Designing a minibinder for a PIN domain nuclease

How does a small helical protein hold on to a surface that mixes hydrophobic side chains, charged ones and exposed loop backbone? Burying a hydrophobic group pays, but a polar group stripped of its water needs a new partner. That is the problem posed by our target, a PIN domain nuclease from Acidobacteriota.

Here is the target sequence: MKALLDAHTFLWAIAGDDRLSRRAAEVFAGPSDLWLSVASIWEILIKVQIGKIPLPIPTGPYIVKKLVENRIETLAVSRDHVLKVETLPMHHNDPFDRILIAQSLEENIPVITSDRIFSRYSVELIW

And here is the starting binder, 63 residues long: SPAEERTRQLRDQMEPAVEEIKKMPKEQRQARMEQMMEEFIRKNPGHAMTVRRIHNLLKGLVN

This is the structural model for those sequences.
């Protein structure tokens, strides 16, 4: 099965952080085809630069290394993904969450996330 | 599925090894974690990705 990681799930999984649920850890370690959106990579890089997330610097090479080590594919943002955002109900304003939800719906891939706001949308969730 | 069952079996085998590593001085744990990962890869041909993913999840326990 394919699964799309949100930014926090990716960071918790590669760090071995206990905040990762048992189900999310099982999916991460299992045979699943794992994906990370390029939008989530962008979000992480912003949060490191503004001091909200402590990661090694330069952060880009660190992220790429973890993607390769864990065979996590990157999901590009297409025009159709962006246009899908327009159709989403206005439950919240986070543009990174909204593009990830749109990608999940357009590609029919469940999202691994602890964020309960995602349950307000018609996405399949793993936690 | 058979693949999901294999993942559970590998994690069940690796977790006790991590508990033994936690008993060592902190400065030795990272090297021993890498050695354990390599041993499990050798013992489980065709499952290197799964072992690496499990090792990544478990390494936080020895920090």

Every structure and every effect on binding here is computed, and none is measured.

At the outset, the binder's first helix lies against target Glu26, Ala29, Gly30 and Pro31. From its third helix, Met49 meets target Arg71, Arg53 hydrogen-bonds to the target backbone, and Leu57 rests on target Ala13, Ala25 and Phe28. Each trial mutates the best binder so far, the incumbent, and is judged against it.

Trial 1. We begin with leucine in place of Ile54, on the third helix, and predicted affinity increases. Isoleucine only grazes target Ala29, whereas leucine settles against it, and binder Met49 gains contact with target Asn70. Moving the side chain's branch point probably improves the fit. This design becomes the incumbent.

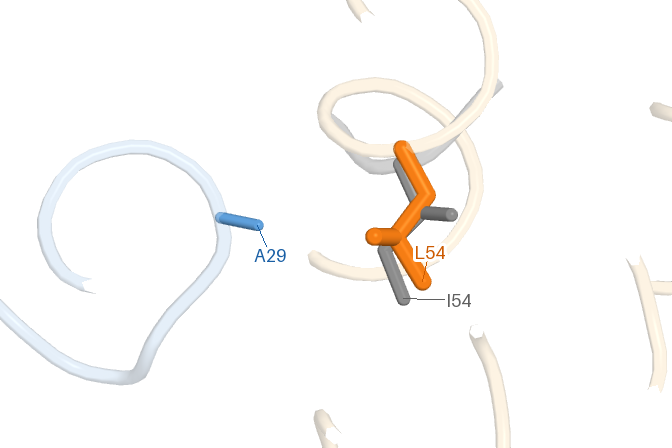
Leucine in place of Ile54 beside target Ala29, with the old side chain gray, the new one orange and the target blue. The close-ups each come from a single predicted structure, whose polar contacts are dashed; the text counts only contacts that most of the models share.

Trial 2. With serine in place of both Met49 and Arg53, predicted affinity decreases sharply. Methionine lies against target Glu69, Asn70 and Arg71, while arginine hydrogen-bonds to the backbone of target Phe28, Gly30, Ser32, Asn70 and Arg71. The variant has no reliable binding position. Serine is presumably too short for either job, though we cannot divide the blame.

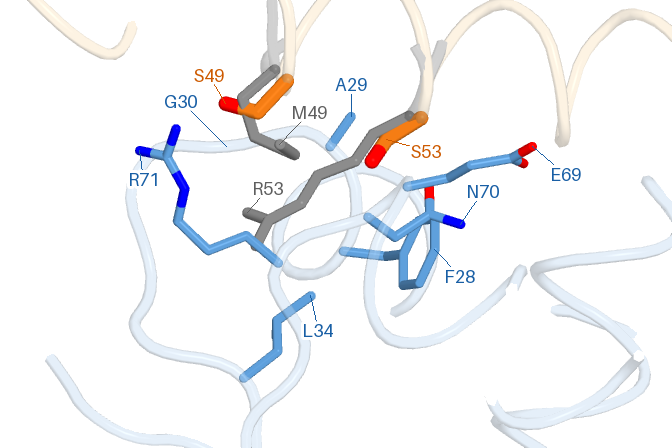
Serine in place of Met49 and Arg53, overlaid on the earlier pose near target Phe28, Asn70 and Arg71.

Trial 3. Leucine in place of Met49, together with glutamine in place of Arg52, decreases predicted affinity. Leucine keeps target Arg71 but loses Glu69 and Asn70, which binder residue 52 only skims in either form. The lost packing may outweigh a new hydrogen bond from binder Thr50 to the backbone of target Ala29.

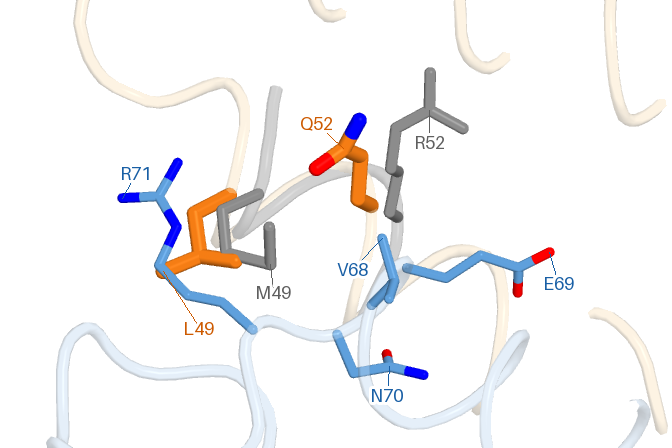
Leucine in place of Met49 and glutamine in place of Arg52, with target Glu69, Asn70 and Arg71.

Trial 4. Now take leucine in place of Arg53. Predicted affinity decreases greatly, and no convincing complex emerges. Leucine might mimic arginine's packing against target Phe28, Ala29 and Leu34, but its side chain donates no hydrogen bonds, which suggests that packing is not enough here.

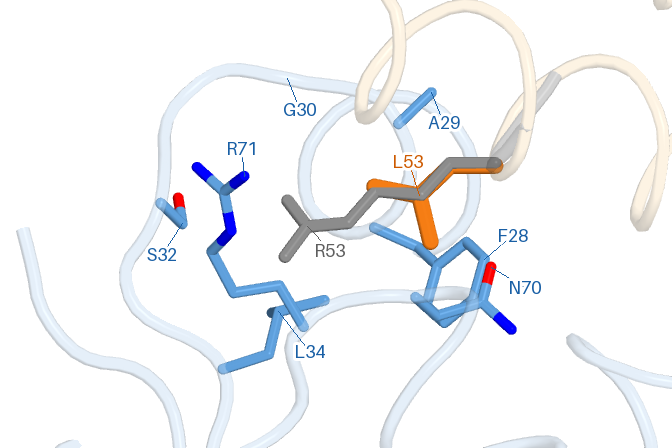
Leucine in place of Arg53, overlaid on the earlier pose near target Phe28, Gly30 and Leu34.

Trial 5. Lysine in place of Leu57 brings a large decrease in predicted affinity. Leucine covers the hydrophobic patch of target Ala13, Ala25 and Phe28; with lysine, the binder cannot be placed reliably. The likely cost is burying a charge with nothing to balance it.

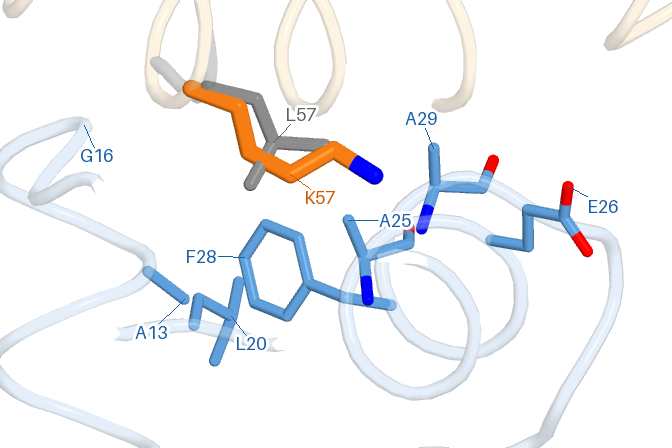
Lysine in place of Leu57, overlaid on the earlier pose near target Ala13, Ala25 and Phe28.

Trial 6. With serine in place of Asn56, on the third helix, predicted affinity increases. Serine keeps the hydrogen bond to target Asn70 and the backbone link to Gly16, but gives up contact with target Ile14 and a hydrogen bond to Lys66. These contacts do not explain the gain. The mutation joins Leu54 in the incumbent.

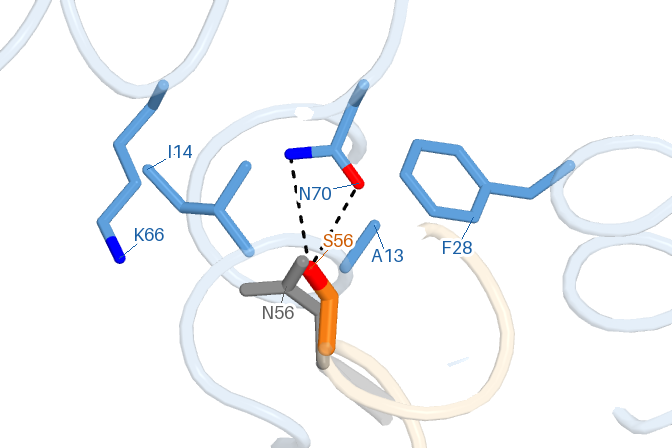
Serine in place of Asn56, with target Ile14, Lys66 and Asn70.

Trial 7. Put phenylalanine in place of Leu57, and predicted affinity decreases steeply. The ring keeps target Ala25 but trades Ala13 and Phe28 for Gly16 and Leu20. Binder Arg53, Ser56 and Lys59 lose hydrogen bonds to the target backbone, and binder Arg11 nears the similarly charged target Arg22. The bulky ring seems to shift the binder.

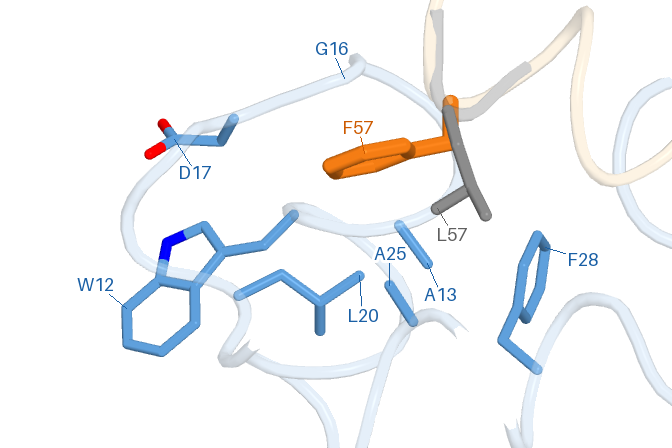
Phenylalanine in place of Leu57, with target Ala13, Gly16, Leu20 and Ala25.

Trial 8. On the first helix, lysine in place of Arg11 greatly decreases predicted affinity. Arginine merely brushes target Ala25, and lysine preserves its charge, yet the variant finds no dependable placement. The contacts offer no explanation.

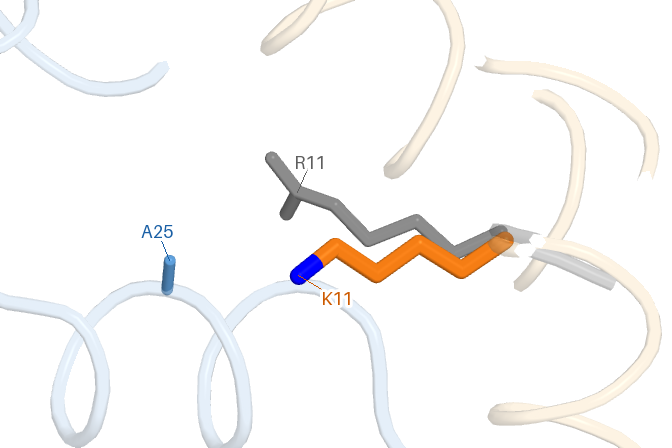
Lysine in place of Arg11, overlaid on the earlier pose beside target Ala25.

Trial 9. What about lysine in place of Arg53? Predicted affinity decreases sharply, and the binding geometry becomes uncertain. Positive charge alone appears insufficient: lysine's amino group probably cannot span the target backbone oxygens that arginine's broad, flat guanidinium reaches.

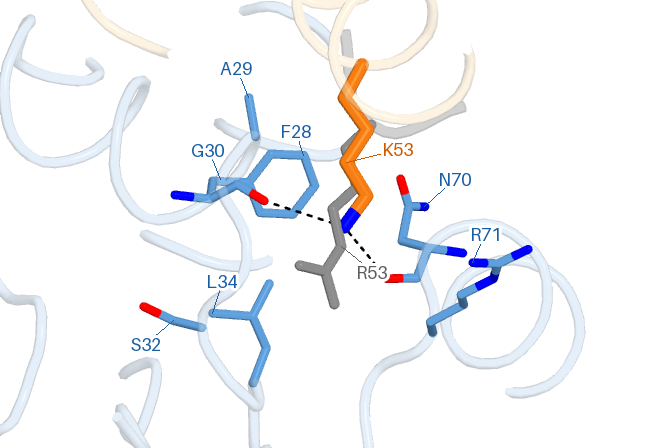
Lysine in place of Arg53, with target Phe28, Gly30, Ser32, Asn70 and Arg71.

Trial 10. For tyrosine in place of Leu57, the decrease in predicted affinity is large. Like phenylalanine, it leaves target Ala13 and Phe28 for Gly16 and Leu20, and the same backbone hydrogen bonds disappear. That repetition points to the ring's bulk as the trouble.

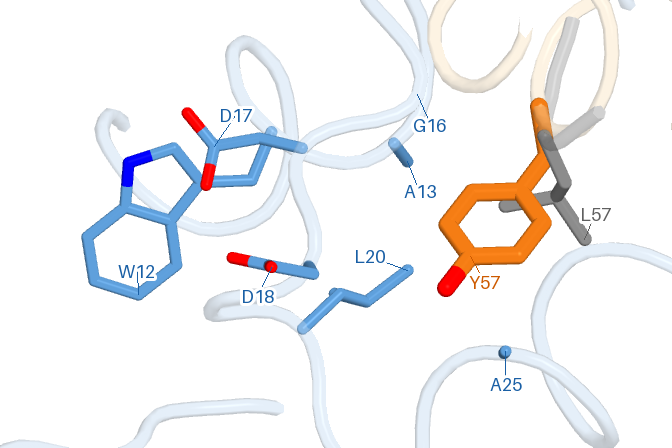
Tyrosine in place of Leu57, with target Ala13, Gly16, Leu20 and Ala25.

Trial 11. Leucine in place of Arg11 comes with valine in place of Leu57, and predicted affinity increases. Leu11 rests against target Arg22, removing a positive charge from its neighborhood. Val57 keeps target Ala13, Ala25 and Phe28 and adds Leu20. The first helix gains packing against target Glu26 and Pro31, although hydrogen bonds from binder Arg53 to target Ser32 and binder Ser56 to target Asn70 go. Either mutation could be responsible, and both enter the incumbent.

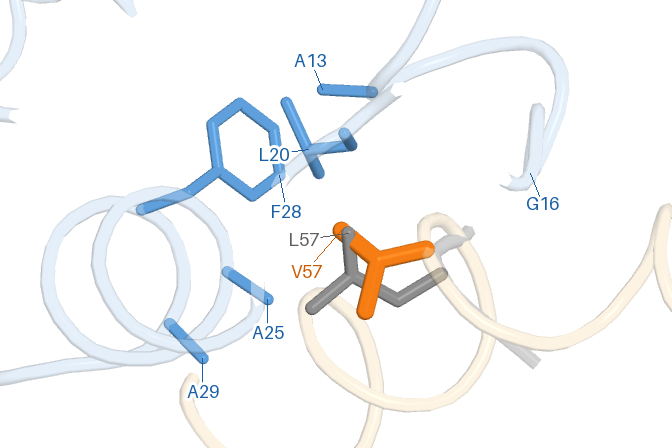
Valine in place of Leu57, with target Ala13, Leu20, Ala25 and Phe28.

Trial 12. Phenylalanine in place of Arg53 decreases predicted affinity by a wide margin, leaving no trustworthy complex. The ring is flat like guanidinium, but it cannot replace the hydrogen bonds to the backbone of target Phe28, Gly30, Asn70 and Arg71, the probable reason for the loss.

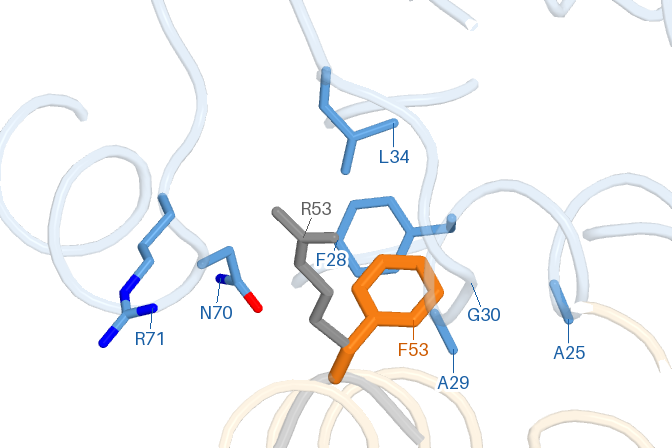
Phenylalanine in place of Arg53, overlaid on the earlier pose near target Phe28, Gly30 and Asn70.

Trial 13. With glutamate in place of Ala3, early in the first helix, predicted affinity is essentially unchanged. Both residues touch target Pro31, and the added charge presumably stays in water. The incumbent keeps alanine.

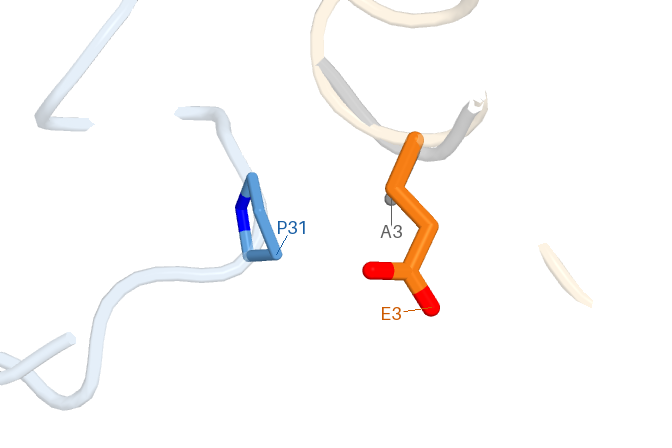
Glutamate in place of Ala3, beside target Pro31.

Trial 14. Next is leucine in place of both Thr50 and Ser56, and predicted affinity decreases greatly. Thr50 hydrogen-bonds to the backbone of target Ala29, and Ser56 to that of target Ala13 and Gly16; the leucines make only glancing contact. Binder Met49 also loses its packing. Small polar residues seem better suited here, though neither mutation is tested alone.

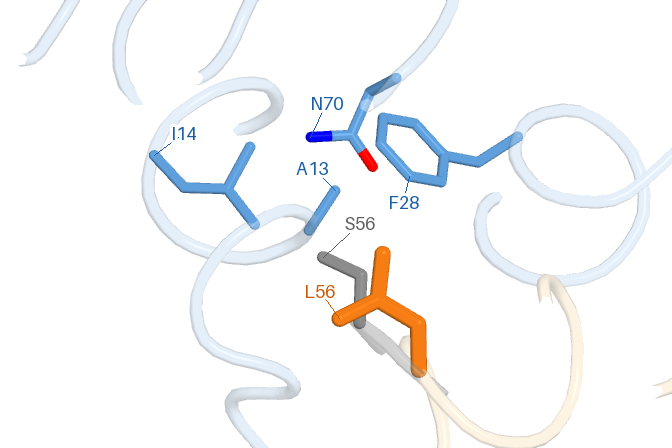
Leucine in place of Ser56, with target Ala13, Ile14 and Asn70.

Trial 15. Tryptophan in place of Glu15, on the first helix, produces a steep decrease in predicted affinity. The ring lies against target Arg22 but forfeits glutamate's salt bridge to it. Binder Thr7 and Met49 lose packing, and a new salt bridge from binder Arg8 to target Glu26 apparently cannot compensate.

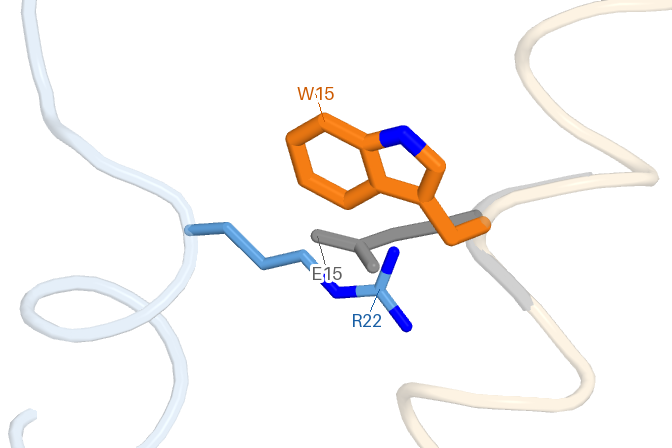
Tryptophan in place of Glu15 beside target Arg22, with the old binder overlaid on the new pose.

Trial 16. With isoleucine in place of Val57, predicted affinity decreases. Isoleucine retains target Leu20, Ala25 and Phe28 but loses Ala13, and binder Lys59 comes away from target Ala15. Even an extra methylene seems to disturb how the helix sits.

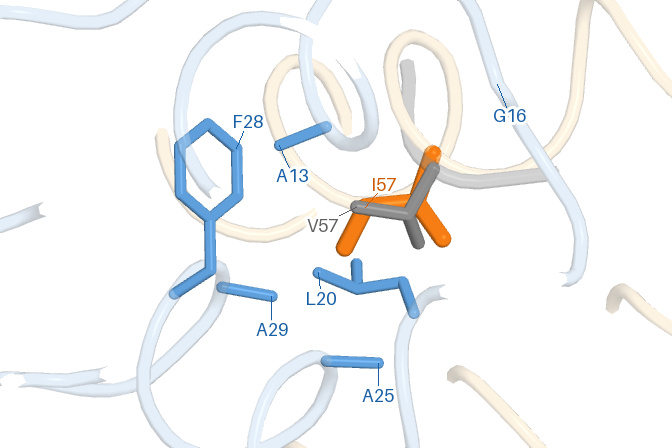
Isoleucine in place of Val57, with target Ala13, Leu20, Ala25 and Phe28.

Trial 17. Glutamine in place of Met49 decreases predicted affinity. It stays against target Arg71 and even adds a hydrogen bond to it, but loses methionine's contact with target Asn70. Plausibly the new bond, competing with water, is worth less than that packing.

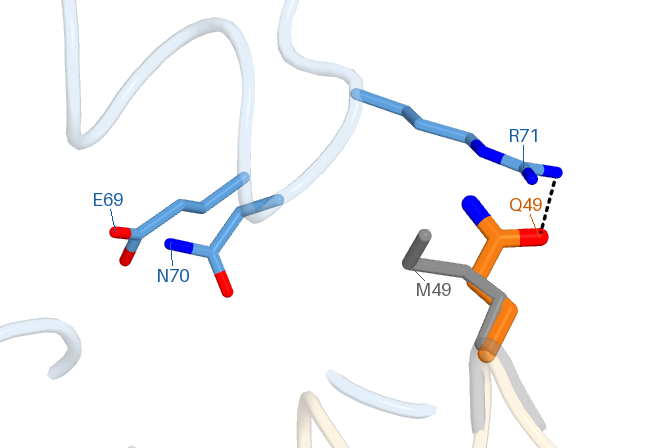
Glutamine in place of Met49, with target Glu69, Asn70 and Arg71.

Trial 18. Combine serine in place of Thr7 with asparagine in place of Ser56, and predicted affinity decreases sharply. Without threonine's methyl group, residue 7 on the first helix hardly reaches target Glu26, Ala29 and Gly30. Asn56 bonds to target Asn70 instead of the Ala13 backbone, and binder Lys59 loses target Ile14 and Ala15. Both mutations may contribute.

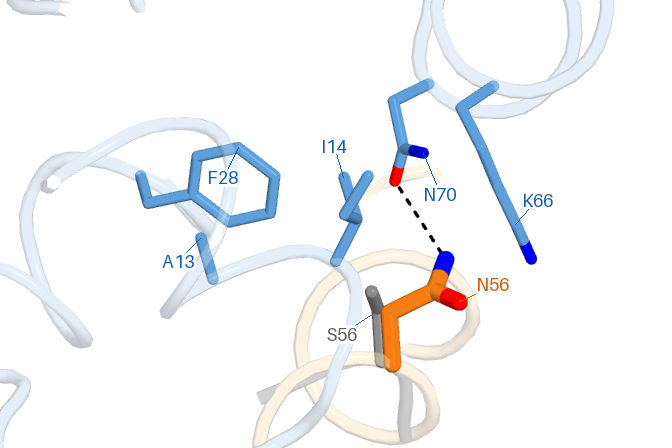
Asparagine in place of Ser56, with target Ala13, Ile14, Lys66 and Asn70.

Trial 19. Glutamine in place of Arg53, with tyrosine in place of Lys59, gives a large decrease in predicted affinity and no credible bound arrangement. In the incumbent, Lys59 bonds to the backbone of target Ile14 and touches Ala15, despite lying near target Lys66. Given the earlier trials, losing arginine's backbone bonds could account for the result, so we learn little about tyrosine.

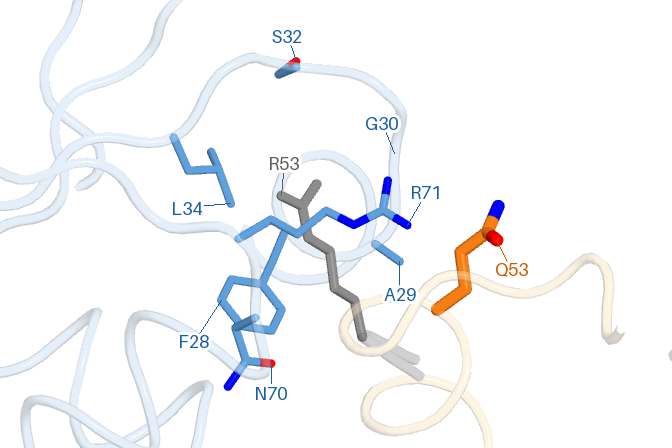
Glutamine in place of Arg53, with target Phe28, Gly30, Asn70 and Arg71.

The best design overall is the incumbent from trial 11. It carries leucine in place of Arg11, leucine in place of Ile54, serine in place of Asn56 and valine in place of Leu57. Its interface is modelled with confidence, and its predicted affinity is far above that of the starting binder.

Here is its sequence: SPAEERTRQLLDQMEPAVEEIKKMPKEQRQARMEQMMEEFIRKNPGHAMTVRRLHSVLKGLVN

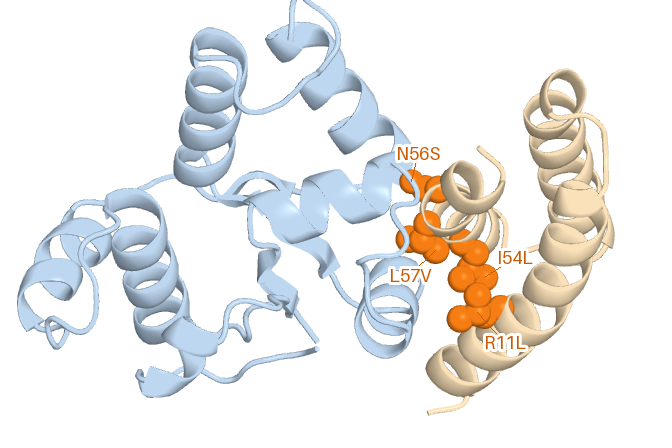
The whole final complex, with the target pale blue, the binder pale orange and side chains that differ from the start as orange spheres.

So what does this target want? Above all, the predictions favor arginine at binder position 53, donating hydrogen bonds to the backbone of target Phe28, Gly30, Asn70 and Arg71. At binder position 57 they favor a compact aliphatic residue, valine in the best design, over target Ala13, Leu20, Ala25 and Phe28. Around these anchors they prefer methionine at 49, leucine at 54 and serine at 56, while on the first helix glutamate at 15 pairs with target Arg22. Support for leucine at 11 and threonine at 7 and 50 comes only from combined mutations.

The predictions argue against replacing binder Arg53, even with lysine, and against lysine or an aromatic ring at 57, lysine at 11, glutamine at 49 or tryptophan at 15. They favor a binder that fits closely over the target's hydrophobic patch while giving its exposed backbone hydrogen-bonding partners.